# A nanobody against a Sphingobacterium Fur family regulator

The surface this nanobody covered ran along one helix of the target, across the end of another helix and its adjoining loop, and onto a pair of strands. It mixed hydrophobic side chains with acidic ones and exposed backbone. The target was a Fur family transcriptional regulator from Sphingobacterium, possibly just one domain of it. Every structure and change in binding here was a prediction, and none was measured.

The target: MEHMRIALQEDIHRLLQDYCIEQQLQYSRKRHIILDQILLQKDWIDAVDLWISMKRTVSVSCIYQTLRLFVSAGIVEKKMKEDRTKLFRIAIKPD

The starting nanobody: QVQLVESGGGLVQAGGSLRLSCAASGYISGYKAMGWFRQAPGKEREGVAAMQTSVGTALYADSVKGRFTISRDKGKNTVYLQMDSLKPEDTATYYCAAMPVFNPDNPDTQWGQGTQVTVSS

Backbone model:
């Protein structure tokens, strides 16, 4: 299990890097750090809670824009709560 | 609403090769990944290989790395699995999947009907 998670993290970073190149976007340090943080989450999380978990070191606008990029790359999935709050989690999960 | 048609399965001697094809027809634009999964009798379905549809970046199960290659026809919705150095342990029904995200358990994941691969010693 631990070896699968390590390999999976490297694969997810590679997926995002390749996606950014194809979309003519830069793979920034902020995007890398946000990806590392969402990879640490055990369950669905909203953008504000992710922002707080990062000690507010990036703007919440940057987090939302970056989560949208992750969803478009297929590496993060989203859902909506009854109150219309958007939740996010890493899509690639070994089970 | 996509239809997936697998082909290329069969009986092959250990050490041999097979090439599986998965043709996707219909509306494909909502699927971020295509992949191959397999299930042997009495076992759970397991991932074999997956590919990001936009870029073509591939993922592989450790058990097939260096032996199997996922590829696609660029601009077309056909995905291939080249299977080399086949072992009896590779015997299974192989399924193609079109996934909205890199998670086969997503309820909108679409599955083909499967193609049998049998590797004899």
């Amino acid at each position: 299990m631990e070896h699968m998670r390590i390999a999976l993290q490297e694969d997810i970073h590679r997926l995002l890097q390749d996606y950014c190149i194809e979309q003519q976007l830069q793979y920034s340090r902020k995007r890398h750090i946000i990806l590392d943080q969402i990879l640490l989450q055990k369950d669905w999380i909203d953008a504000v809670d992710l922002w707080i978990s990062m000690k507010r070191t990036v703007s919440v606008s940057c987090i939302y824009q970056t989560l949208r990029l992750f969803v478009s790359a297929g590496i993060v999935e989203k859902k909506m709560k009854e109150d219309r709050t958007k939740l996010f989690r890493i899509a690639i999960k070994p089970d | 609403q996509v239809q997936l048609v697998e082909s290329g399965g069969g009986l092959v001697q250990a050490g041999g090769s097979l090439r599986l094809s998965c043709a996707a027809s219909g509306y494909i634009s909502g699927y971020k990944a295509m992949g191959w999964f397999r299930q042997a009798p009495g076992k759970e379905r397991e991932g074999v290989a997956a590919m990001q549809t936009s870029v073509g970046t591939a993922l592989y199960a450790d058990s097939v790395k260096g032996r199997f290659t996922i590829s696609r026809d660029k601009g077309k919705n056909t995905v291939y699995l080249q299977m080399d150095s086949l072992k009896p342990e590779d015997t299974a029904t192989y399924y193609c999947a079109a996934m909205p995200v890199f998670n086969p358990d997503n309820p909108d994941t679409q599955w083909g009907q499967g193609t049998q691969v049998t590797v004899s010693s």

Residues were numbered sequentially along each chain, without an antibody numbering scheme. All mutations were in the nanobody, and each variant was compared with the template, the best design up to that point.

At the start, CDR2 lay along the target's helix from Asp11 to Glu22, and Lys32 of CDR1 touched the target's Ser72 and Gly74. In CDR3, Phe102 sat against the target's Leu15 and Ile92 and made a backbone-to-backbone hydrogen bond with its Gly74, while Asn103 hydrogen-bonded to its Glu77.

## The CDR2 and CDR3 contacts

The first variant changed serine 54 to alanine, leucine 59 to arginine, valine 101 to isoleucine and phenylalanine 102 to tyrosine, and was predicted to bind far worse. All four positions had touched the target, with Leu59 resting on the target's Asp11 and Leu15. The variant could not be placed reliably, and no single mutation could be blamed.

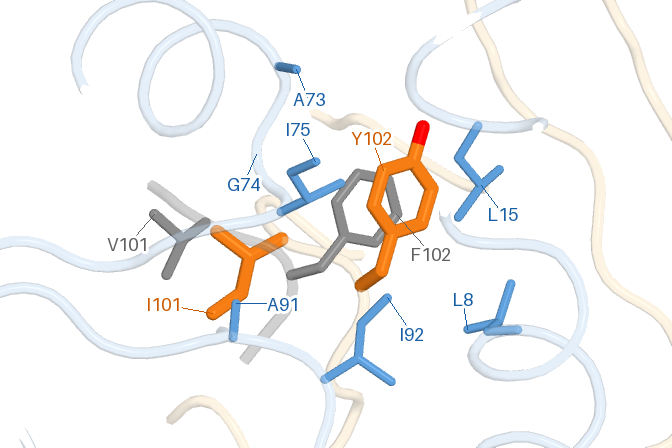
Phenylalanine 102 to tyrosine and valine 101 to isoleucine near the target's Leu15, Gly74 and Ile92, with old side chains gray, new ones orange and target residues blue. In every panel, a dashed line is a polar contact in that particular model; the text follows the consensus of the predictions, so the two can differ.

With phenylalanine 102 to isoleucine alone, predicted affinity decreased, and the binding mode became uncertain. Isoleucine is hydrophobic too, but it is shorter and branches close to the backbone, so it probably could not span the target's Leu15 and Ile92 as the flat ring had.

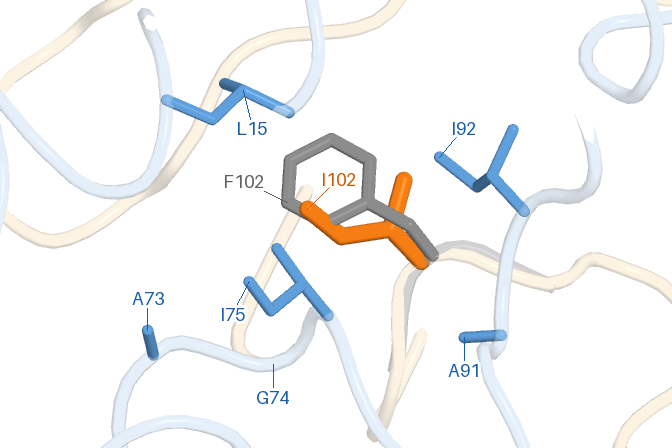
Phenylalanine 102 to isoleucine, with the target's Leu15, Gly74 and Ile92.

Changing asparagine 103 to methionine also lowered predicted affinity. The asparagine had touched the target's Ala91 and hydrogen-bonded to its Glu77. No dependable pose emerged, but methionine has no side-chain donor to offer a carboxylate, which may explain the loss.

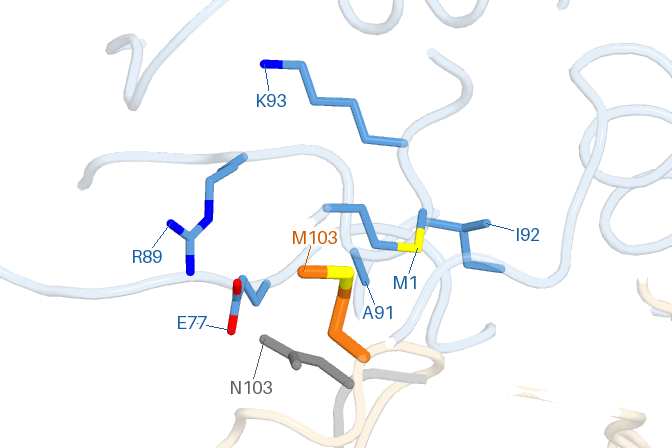
Asparagine 103 to methionine, beside the target's Glu77, Arg89 and Ala91.

## CDR2 along the helix

The next variant combined glutamine 52 to asparagine, threonine 53 to serine, serine 54 to alanine and glycine 56 to aspartate, and was predicted to bind better. The shorter amide at 52 kept its contacts with the target's Leu15 and Tyr19 and its hydrogen bond to the backbone of Ala73. Ala54 lay against that same tyrosine, as serine had, and a methyl group plausibly suits an aromatic neighbour. Positions 53 and 56 had no lasting contact before or after, while the nanobody's Phe102 gained one with the target's Ile75. The credit could not be divided, and all four mutations entered the template.

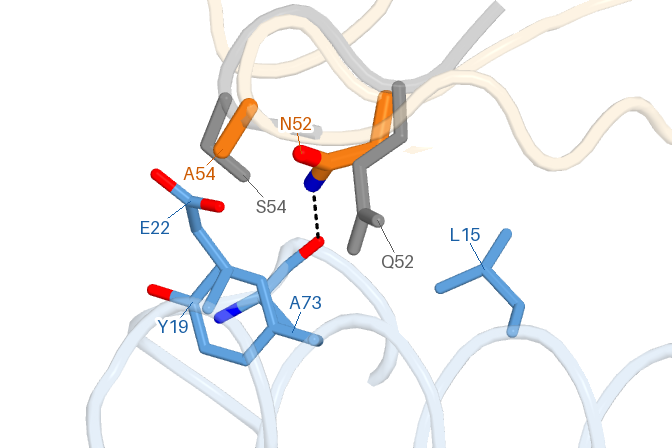
Glutamine 52 to asparagine and serine 54 to alanine, with the target's Leu15, Tyr19 and Ala73.

## The flanks of the CDR3 tip

Proline 104 to tyrosine gave a variant predicted to bind worse. The proline had rested on the target's Met4, whereas the tyrosine found no steady partner. The nanobody shifted, and its Val55 lost touch with the target's Tyr19. Proline restricts the backbone, so it may have been holding the loop in shape.

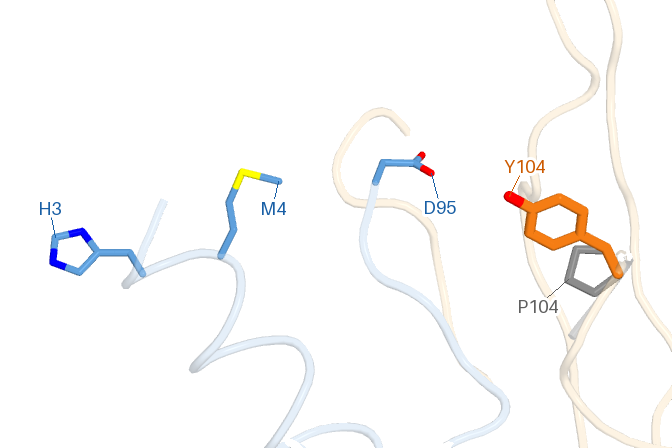
Proline 104 to tyrosine, near the target's His3 and Met4.

With valine 101 to threonine, predicted affinity increased, and the mutation was carried forward. Valine had touched the target's Gly74, Glu77 and Ala91, and threonine kept only the first two. The contacts therefore did not explain the gain, although a hydroxyl on a side chain of similar shape may be more comfortable beside a glutamate.

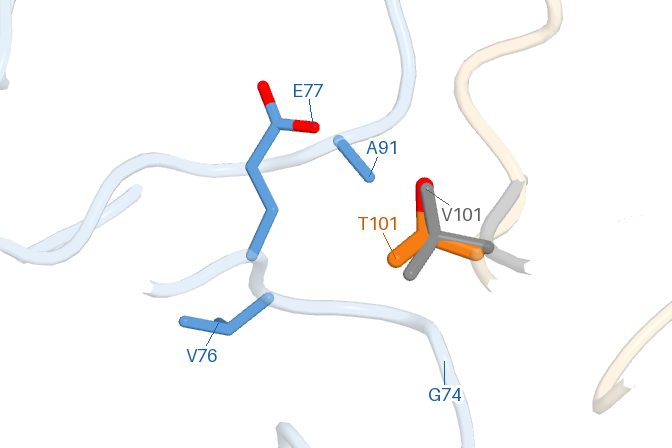
Valine 101 to threonine, with the target's Gly74, Glu77 and Ala91.

## Across the helix and the strands

Alanine 54 to serine, threonine 57 to alanine, leucine 59 to glutamine and phenylalanine 102 to tyrosine together cut predicted affinity sharply. The complex could not be modelled with confidence. Alanine lacked the hydroxyl with which Thr57 had bonded to the target's Asp18, and glutamine put a polar group where Leu59 had met the target's Leu15 and Ile92. Either might have contributed.

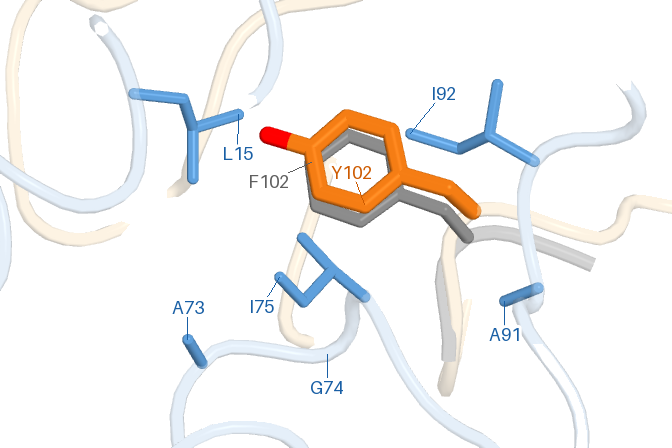
Phenylalanine 102 to tyrosine, shown with the target's Leu15, Ile75 and Ile92.

A variant carrying lysine 32 to tyrosine, asparagine 52 to tryptophan, threonine 57 to isoleucine and threonine 101 to tryptophan was predicted to bind much worse. It had no trustworthy pose. Large rings replaced residues lying close to the target's Ser72, Ala73 and Gly74, so crowding was plausible, and position 57 again lost its hydroxyl.

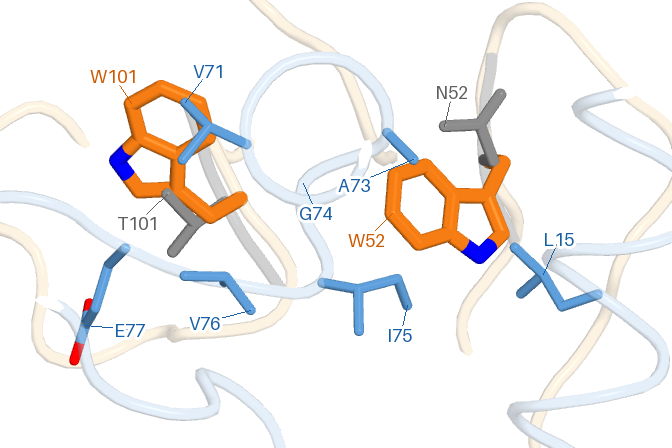
Threonine 101 to tryptophan and asparagine 52 to tryptophan, laid onto the earlier design's pose beside the target's Leu15, Ala73, Gly74 and Glu77.

Threonine 101 to proline, on its own, caused a large decrease in predicted affinity. The threonine had lain against the target's Gly74 and Glu77, and the variant's placement was unresolved. Proline may have distorted the backbone just before the nanobody's Phe102, whose own backbone bonded to the target.

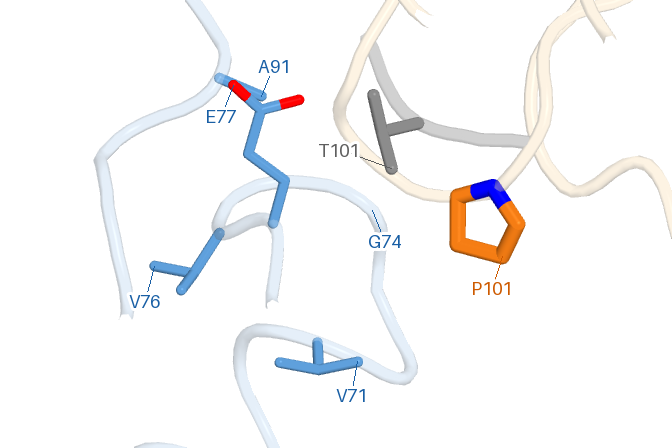
Threonine 101 to proline, laid onto the earlier design's pose near the target's Gly74, Glu77 and Ala91.

Predicted binding was also far worse with alanine 54 to proline, threonine 101 to valine, phenylalanine 102 to methionine and asparagine 103 to leucine. This set undid the threonine mutation and removed both the ring that met the target's Leu15 and the amide that met its Glu77. No reliable pose remained, and the effects could not be separated.

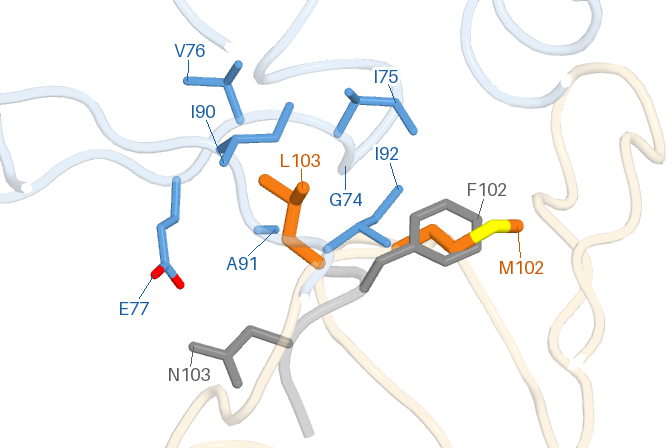
Phenylalanine 102 to methionine and asparagine 103 to leucine, laid onto the earlier design's pose with the target's Ile75, Glu77 and Ile92.

Another variant made the changes valine 55 to glutamine, leucine 59 to proline, threonine 101 to valine and phenylalanine 102 to tryptophan, and its predicted affinity fell steeply. Val55 had lain against the target's Asp18 and Glu22, and both Leu59 and Phe102 against its Leu15 and Ile92. Altering both sides of that hydrophobic contact may have been costly, but the pose was too uncertain to tell.

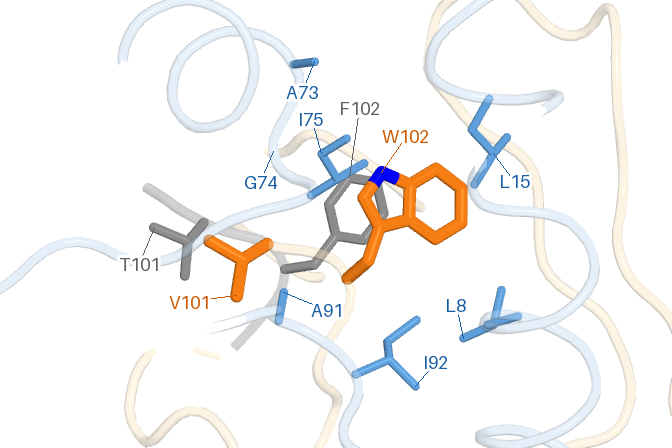
Phenylalanine 102 to tryptophan and threonine 101 to valine, near the target's Leu15, Gly74 and Ile92.

## CDR3 between Glu77 and Ile92 of the target

Asparagine 103 to aspartate decreased predicted affinity. The aspartate still touched the target's Ala91 and formed a salt bridge with its Arg89, and the nanobody's Asn106 picked up a hydrogen bond to the target's Glu77. However, position 103 now held a negative charge beside that glutamate in place of a hydrogen bond, and the repulsion apparently outweighed the gains.

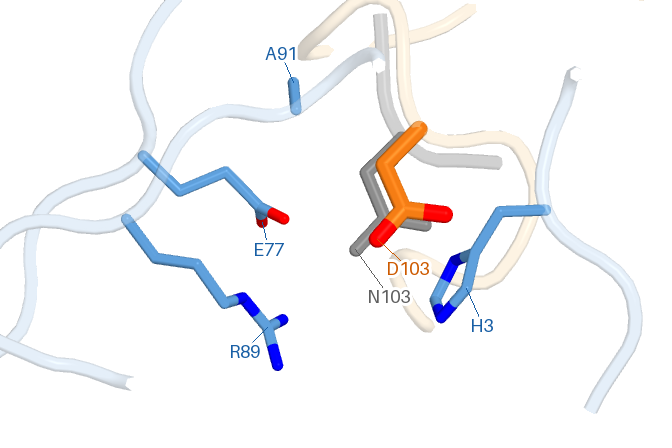
Asparagine 103 to aspartate, with the target's Glu77, Arg89 and Ala91.

Tried alone, phenylalanine 102 to tryptophan was predicted to bind far worse. The phenylalanine had nestled among the target's Leu15, Gly74, Ile75 and Ile92, whereas the variant found no convincing position. The double ring was probably too broad for that space.

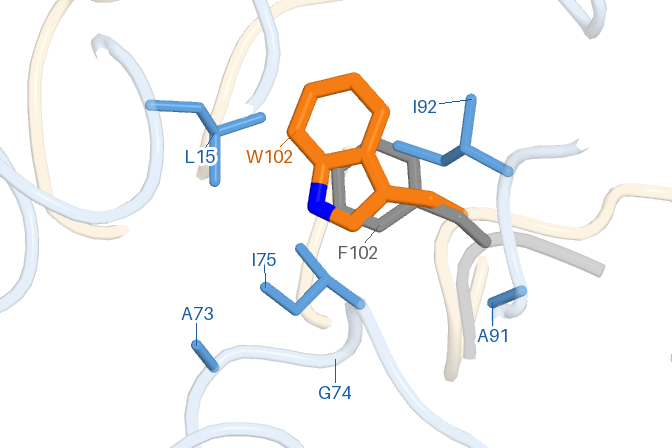
Phenylalanine 102 to tryptophan, among the target's Leu15, Gly74, Ile75 and Ile92.

Asparagine 103 to tyrosine brought a large drop in predicted affinity. The tyrosine lay against the target's Glu77, Arg89 and Ala91, and even made a backbone-to-backbone hydrogen bond with the alanine. Yet the hydrogen bond to the glutamate was gone, suggesting that the added contacts were no substitute for it.

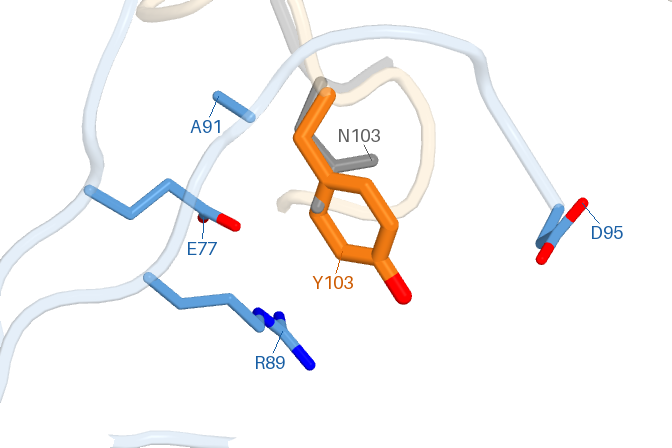
Asparagine 103 to tyrosine, beside the target's Glu77, Arg89 and Ala91.

With asparagine 103 to tryptophan, the nanobody was again predicted to bind much worse, and this time its placement was unclear. Tryptophan has a donor, but on a bulky, rigid ring that probably could not meet the target's Glu77 as the small amide had.

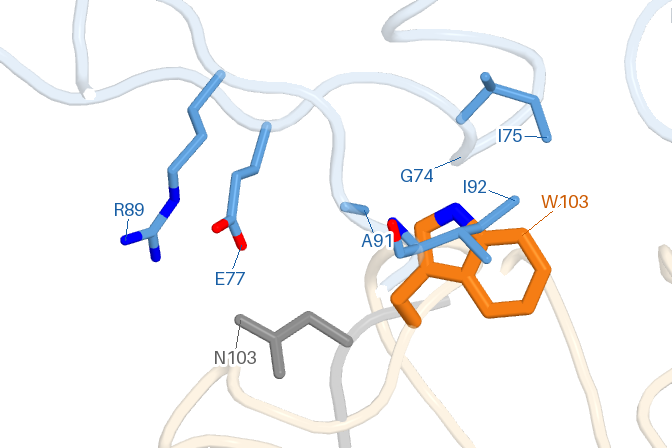
Asparagine 103 to tryptophan, laid onto the earlier design's pose near the target's Glu77, Arg89 and Ala91.

## Around the target's Leu15

Phenylalanine 102 to tyrosine, now by itself, increased predicted affinity and joined the template. Tyrosine kept the contacts with the target's Leu15, Gly74, Ile75 and Ile92, along with the backbone hydrogen bond. The nanobody's Lys32 gained the target's Ala73, while its Asn52, Thr57 and Thr101 lost the target's Tyr19, Arg14 and Gly74, respectively. The six-membered ring presumably preserved the fit, but these contacts did not explain the improvement. This mutation had appeared in two combinations predicted to bind far worse, a reminder that a group's outcome need not reflect each member.

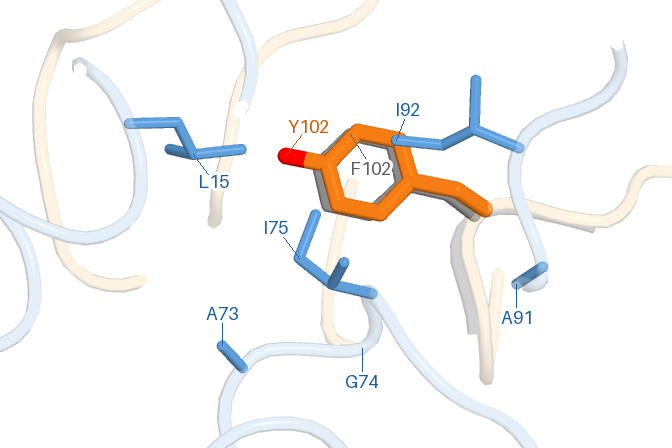
Phenylalanine 102 to tyrosine, with the target's Leu15, Gly74, Ile75 and Ile92.

Leucine 59 to phenylalanine was predicted to bind far worse. In this template the leucine touched the target's Asp11, and the phenylalanine reached its Leu15 as well. But the nanobody moved, and its framework Lys65 lost a salt bridge with the target's Asp11. The larger ring seemed to gain its contact by displacing the rest of the interface.

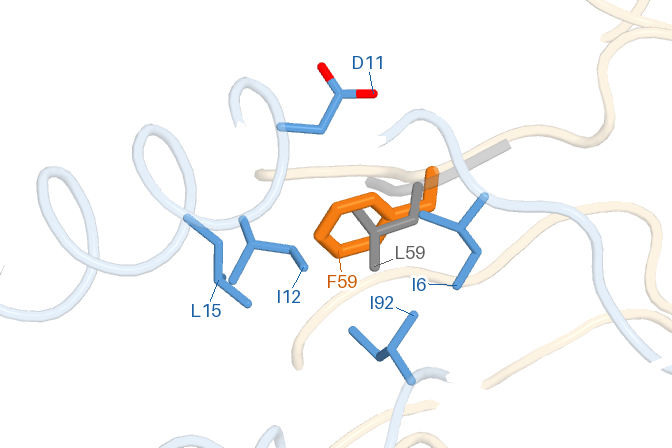
Leucine 59 to phenylalanine, near the target's Asp11, Leu15 and Ile92.

## The complex as a whole

The best design carried the four CDR2 mutations at 52, 53, 54 and 56, together with valine 101 to threonine and phenylalanine 102 to tyrosine. It was predicted to bind far better than the starting nanobody, with a confidently modelled interface.

Its sequence: QVQLVESGGGLVQAGGSLRLSCAASGYISGYKAMGWFRQAPGKEREGVAAMNSAVDTALYADSVKGRFTISRDKGKNTVYLQMDSLKPEDTATYYCAAMPTYNPDNPDTQWGQGTQVTVSS

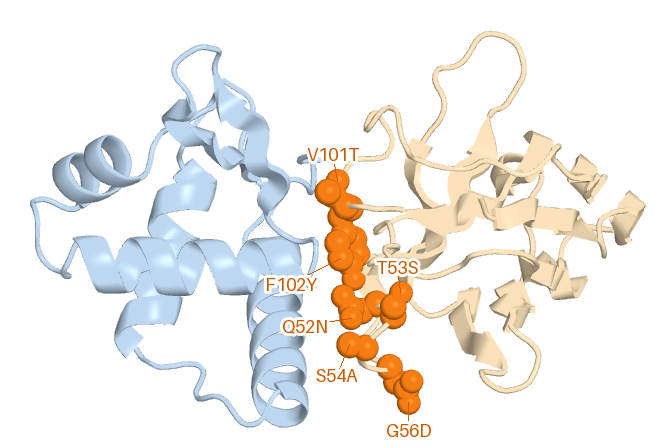
The final complex, with the target pale blue, the nanobody pale orange and side chains that differ from the start as orange spheres.

At the centre of this surface, the predictions favored a single aromatic ring at nanobody position 102, tyrosine over phenylalanine, set among the target's Leu15, Ile75 and Ile92 with a backbone bond to its Gly74. Beside the target's Glu77, they favored small, neutral, polar side chains: threonine at 101 and a hydrogen-bonding asparagine at 103.

Along the helix, the favored design used compact residues, though most were never varied alone. Its Asn52 bonded to the backbone of the target's Ala73, its Ala54 met Tyr19, its Thr57 bonded to Asp18, and its Leu59 rested on Asp11. Around the rim, the nanobody's Lys32 bonded to the backbone of the target's Ser72, and its Asp62, Lys65 and Asp105 formed salt bridges with the target's Arg5, Asp11 and Lys93, respectively.

The predictions argued against isoleucine or tryptophan at 102, a negative charge or a large hydrophobic side chain at 103, proline at 101, tyrosine in place of Pro104, and phenylalanine at 59. Overall, they favored modest changes that preserved the existing fit over extra bulk.